# Minibinder variants against RNA polymerase II transcription factor B subunit 5

The target is RNA polymerase II transcription factor B subunit 5 from Pseudomonadota, or possibly one domain of it.

Target sequence: MSAIKILARVLTSRVGPHIELAVETETGEVLKVLATEDQIDRLVDELEDMLNSPGEPDDGEPPEAA

Starting binder: SEAARNLLLRTIATLVVALFETAFKSSPDGSIGRRAHERFVARYERKKARFSAKKRRVYDALHDFQRAALREGPPAFERAKAEFQRRLDRILAQ

Nothing here rests on measurement; every structure and outcome is predicted.

## Step 1: L8R, K25R, R50E

With L8R, K25R and R50E, the binder ranks far lower than the start. Leu8 in its first helix originally rests against target Leu47 and Leu51, while the other two positions only graze the target. The variant cannot be placed reliably, but putting a charge on that hydrophobic patch is a likely cause.

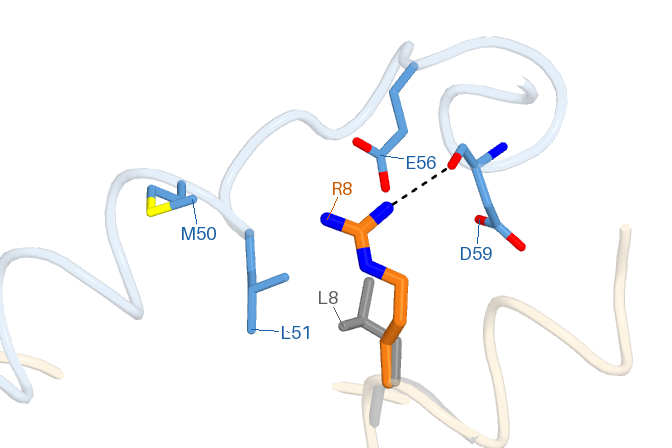
L8R near target Met50 and Leu51, with the old binder overlaid on the new pose, the old side chain gray, the new one orange and target residues blue. These views use one predicted model apiece and draw its polar contacts as dashes; the text goes by what most predictions agree on, which may be fewer bonds.

## Step 2: S1N, L7I

S1N and L7I leave the ranking about level. Binder position 1 has no stable contact either way. In helix 1, Ile7 keeps the contact with target Leu7 and adds Ala8, to no evident benefit, so the start remains the best design so far.

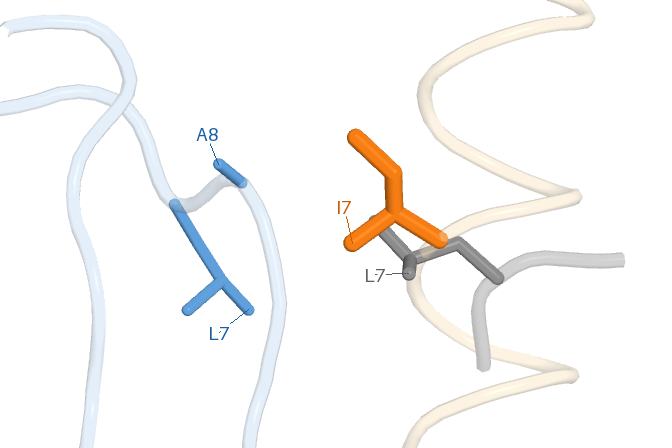
L7I beside target Leu7 and Ala8.

## Step 3: R5N, L15V

Predicted binding is much weaker with R5N and L15V. Before mutation, binder Arg5 lies against target Leu51, and Leu15, midway along helix 1, meets target Ile40, Leu43 and Val44. The shorter valine may underfill this hydrophobic site, though the new pose is too uncertain to tell.

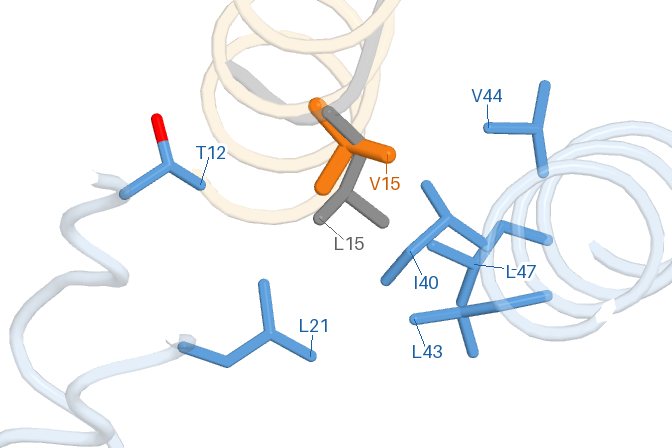
L15V among target Ile40, Leu43 and Val44.

## Step 4: L7D, I12T

The L7D and I12T variant is inferior to the start by the score. Binder Leu7 normally covers target Leu7, and binder Ile12 covers target Leu47, Glu48 and Leu51. No dependable pose emerges; polar replacements probably suit these mostly nonpolar surfaces poorly.

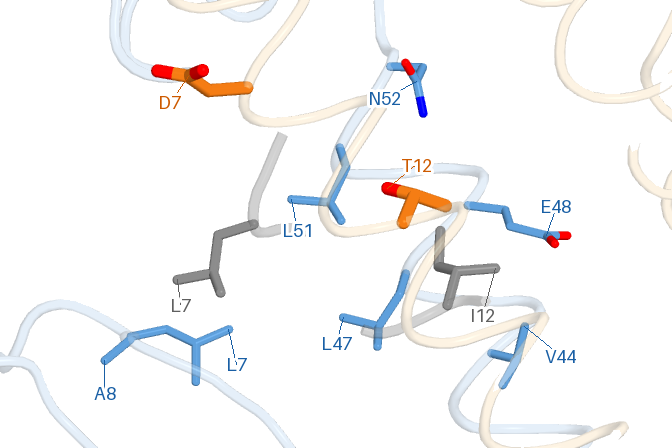
I12T and L7D with target Leu7, Leu47, Glu48 and Leu51.

## Step 5: V16Y, I32R

V16Y and I32R together rank far higher than the start, giving a new best design so far. Binder Tyr16 keeps valine's contact with target Val44 and adds a hydrogen bond to Glu48. In helix 2, where Ile32 has no lasting contact, Arg32 forms a salt bridge with target Glu37. Both mutations supply partners for the acidic target helix, and either could account for the gain.

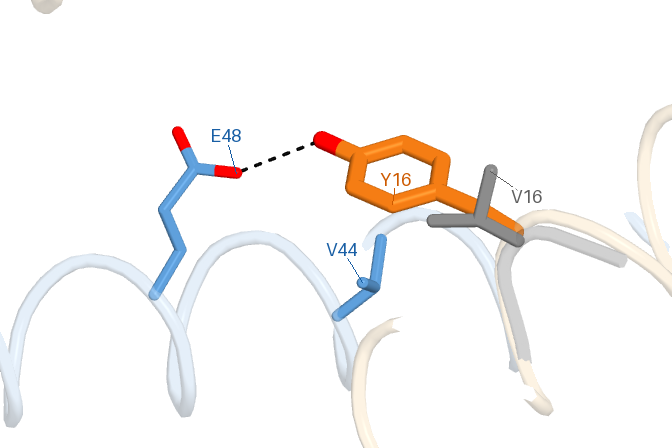
V16Y next to target Val44 and Glu48.

## Step 6: A18W, K25M

Adding A18W and K25M makes predicted binding much weaker. In the step 5 design, binder Ala18 sits against Thr12 and Ile19 on the target's strands, and binder Lys25 against target Arg14. Tryptophan may be too bulky for alanine's place, but there is no trustworthy pose to confirm it.

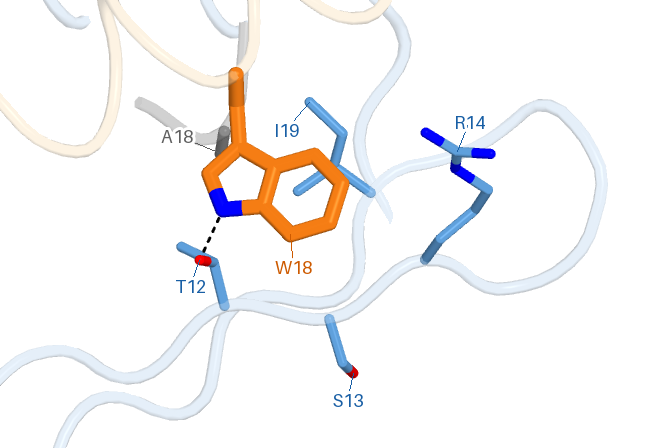
A18W facing target Thr12, Arg14 and Ile19.

## Step 7: I12Y, R50T

I12Y with R50T ranks lower than the best design so far. Binder position 12 trades target Leu47 for Glu48, while Thr50 in helix 2 gains a hydrogen bond to target Asn52. Binder Tyr16 and Tyr59 both lose their hydrogen bonds to Glu48, suggesting that the new ring disturbs its neighbours.

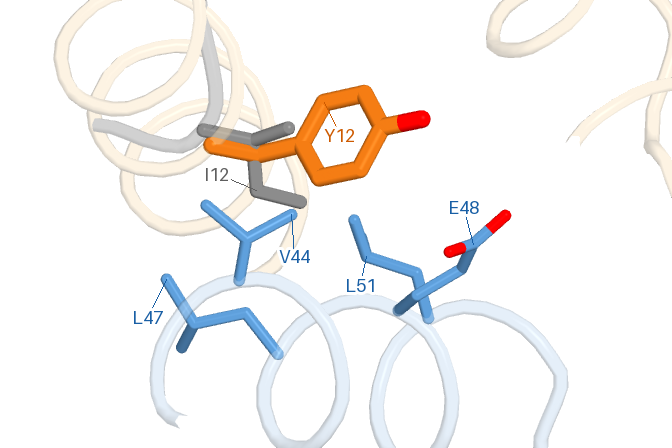
I12Y amid target Val44, Leu47, Glu48 and Leu51.

## Step 8: Y16M, A18Q, K55A

The combination of Y16M, A18Q and K55A is superior by the score, and all three carry forward. Binder Gln18 retains alanine's contacts, reaches target Ser13 and hydrogen-bonds to Thr12. Binder Met16 still touches target Val44, and Ala55 in helix 3 still touches target Leu51, but both positions give up their hydrogen bonds. Glutamine's fit to the polar strand residues may outweigh those losses, although it is not tested alone.

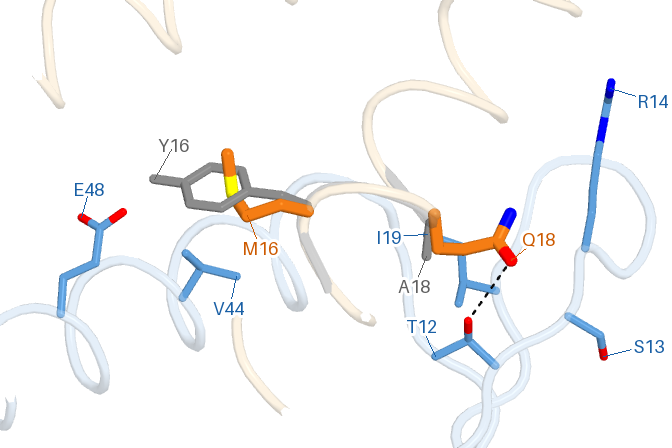
A18Q and Y16M with target Thr12, Ser13, Ile19 and Val44.

## Step 9: L8F, T22F, R50L

L8F, T22F and R50L rank far lower than the step 8 design. Binder Phe8 keeps leucine's partners, Phe22 spreads from target Glu37 onto Arg14, Pro17 and Ile19, and binder Leu50 settles against target Asn52. Apart from binder Phe51 leaving target Glu48, the contacts offer little explanation.

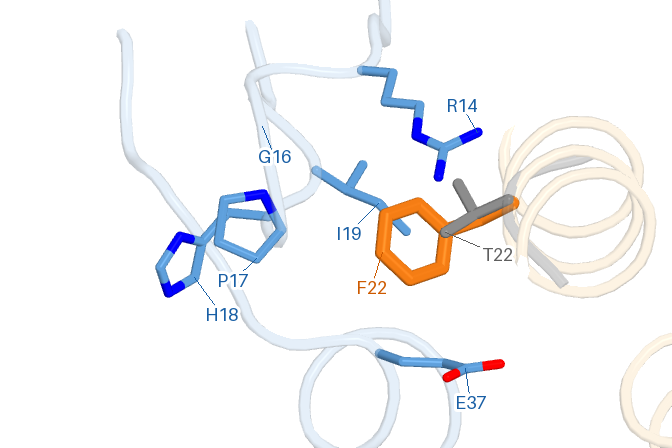
T22F near target Arg14, Pro17, Ile19 and Glu37.

## Step 10: L15Y, Q18T, F51S

By the score, a variant carrying L15Y, Q18T and F51S is greatly inferior. It replaces the binder's leucine at target Ile40, Leu43 and Val44, its glutamine at target Thr12, and the loop phenylalanine covering target Glu48 and Leu51. With three contact sites altered and the pose unresolved, the cause cannot be assigned.

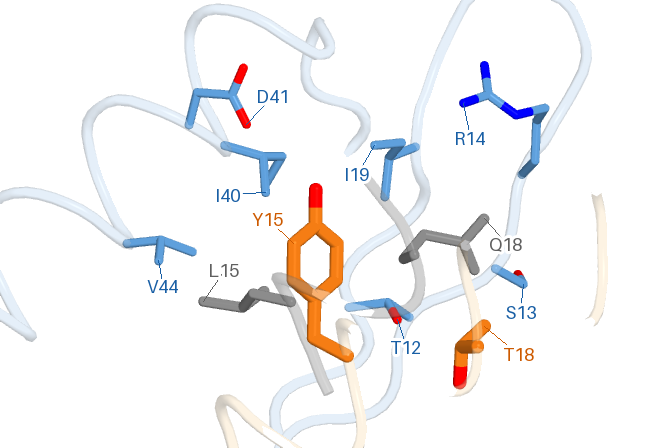
L15Y and Q18T with target Thr12, Ile19, Ile40 and Val44.

## Step 11: L9V, T14M

After L9V and T14M, predicted binding is far weaker. Both helix 1 positions nearly lose their target partners, Leu51 for position 9 and Thr12 for position 14. Valine may be too short and methionine the wrong shape, and a new hydrogen bond from binder Arg5 to the backbone of target Asn52 does not compensate.

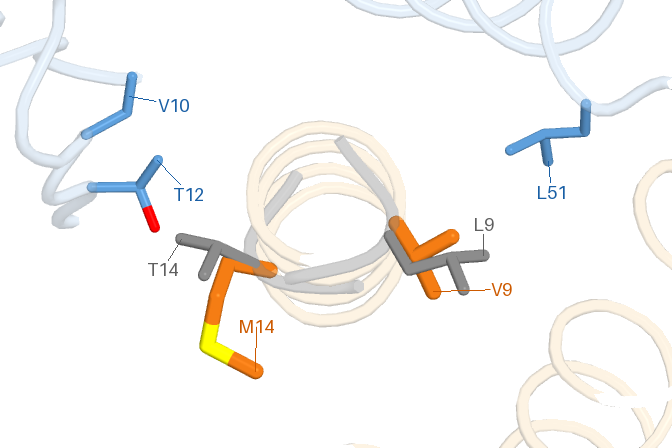
T14M and L9V alongside target Val10, Thr12 and Leu51.

## Step 12: M16Y, Y59H

M16Y and Y59H give stronger predicted binding than the step 8 design, and this becomes the best design so far. Binder Tyr16 regains its hydrogen bond to target Glu48. In helix 3, His59 preserves the old tyrosine's bond to that glutamate but sheds its packing against target Glu48 and Leu51. Having both donors on Glu48 plausibly helps, even though binder Arg43 loses its salt bridge there.

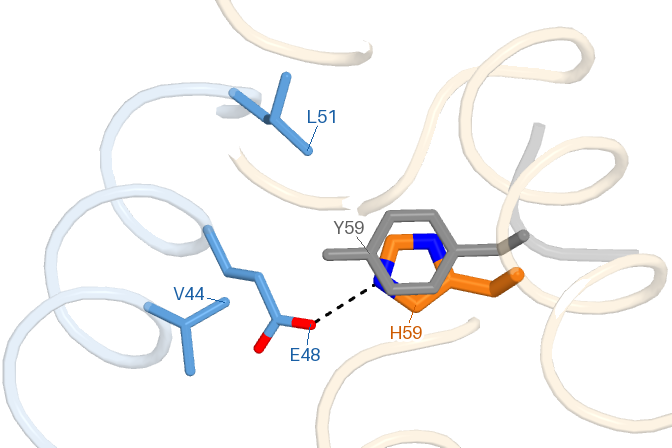
Y59H with target Val44, Glu48 and Leu51.

## Step 13: L8F, I12M

The design ranks lower once L8F and I12M are added. Binder position 8 loses target Met50, and position 12 loses target Val44. Both replacements are still hydrophobic, so side-chain shape seems to matter along this helix.

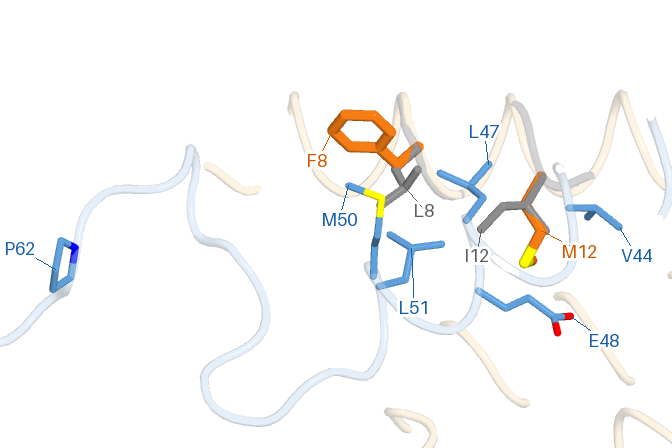
I12M and L8F against target Val44, Leu47, Met50 and Leu51.

## Step 14: L8H, R43K, F51Y

L8H, R43K and F51Y prove inferior by the score. Binder His8 exchanges packing against target Leu47 for a hydrogen bond to its backbone. Lys43 in helix 2 keeps the salt bridges to target Asp41 and Asp45, and binder Tyr51 bonds to target Glu48. The new polar contacts may not repay the lost hydrophobic one, or binder Lys47's lost bond to the Asp45 backbone.

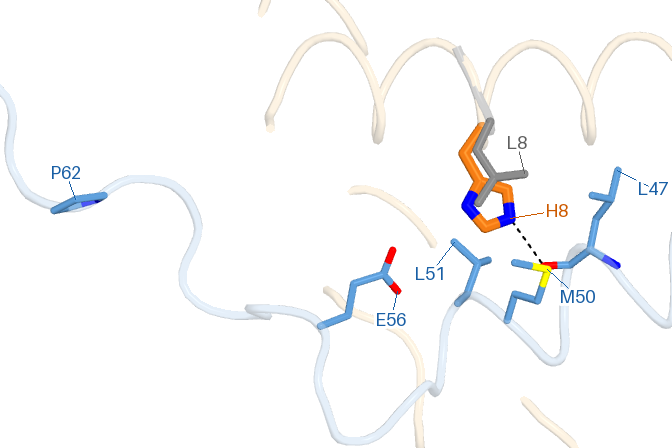
L8H beside target Leu47, Met50 and Leu51.

## Step 15: L8F, T22K

Pairing L8F with T22K leaves predicted binding much weaker. Binder Phe8 no longer reaches target Leu47. Binder Lys22 adds a salt bridge to threonine's contact with target Glu37, but also lies against target Arg14. Poorer packing or the nearness of like charges could be responsible.

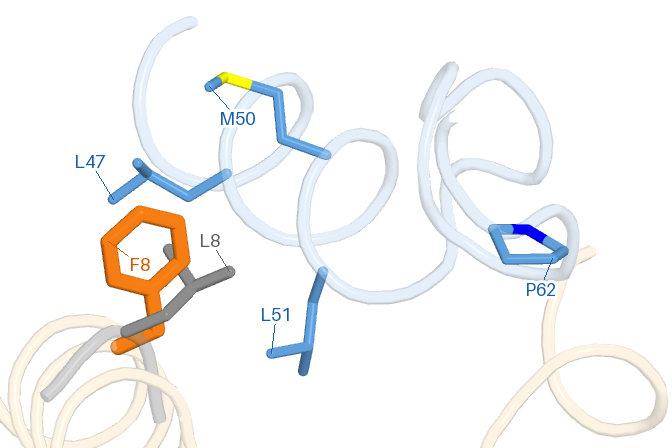
L8F near target Leu47, Met50 and Leu51.

## Step 16: R5Y, L15Y

R5Y and L15Y rank far lower than the best design so far. Binder position 5, previously free, now touches target Leu51. Binder Tyr15 keeps leucine's partners and adds target Val10, Thr12, Leu21 and Leu47. The added contacts do not explain the drop, though a large ring with a hydroxyl may be costly to bury here.

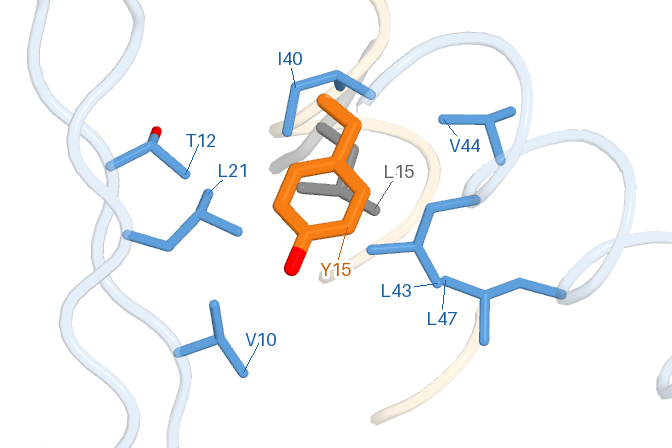
L15Y among target Val10, Leu21, Ile40, Leu43 and Val44.

## The highest-ranked design

The step 12 design is the best overall and ranks far higher than the start. It carries V16Y, A18Q, I32R, K55A and Y59H, and its interface is predicted with confidence.

Final binder: SEAARNLLLRTIATLYVQLFETAFKSSPDGSRGRRAHERFVARYERKKARFSAKARRVHDALHDFQRAALREGPPAFERAKAEFQRRLDRILAQ

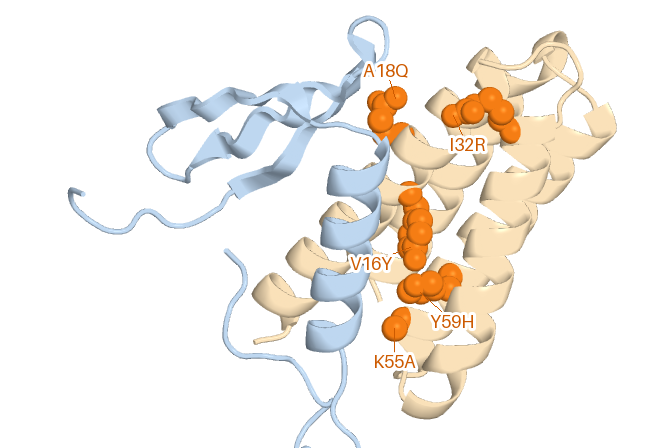
The final complex, with the target pale blue, the binder pale orange and side chains that differ from the start as orange spheres.

## What this target wants

The predictions favor an aliphatic face on binder helix 1, where Leu8, Leu9, Ile12, Leu15 and Leu19 cover the target helix from Ile40 to Leu51. Around it, they favor polar partners: binder Tyr16 and His59 hydrogen-bonding to target Glu48, and binder Gln18 to target Thr12. Positive charges in helix 2 (Arg39, Arg43 and Lys47) match target Asp41, Asp45, Glu48 and Asp49. Binder Arg32 accompanies a large gain, but its salt bridge is not among the final contacts.

The changes to avoid are aromatic, polar or shortened side chains in the aliphatic face. Every variant altering binder position 8, 9, 12 or 15 ranks lower, as do those with larger residues at 14 or 22 or tryptophan at 18, although each carries other mutations too. Extra contacts alone are a poor guide to stronger predicted binding.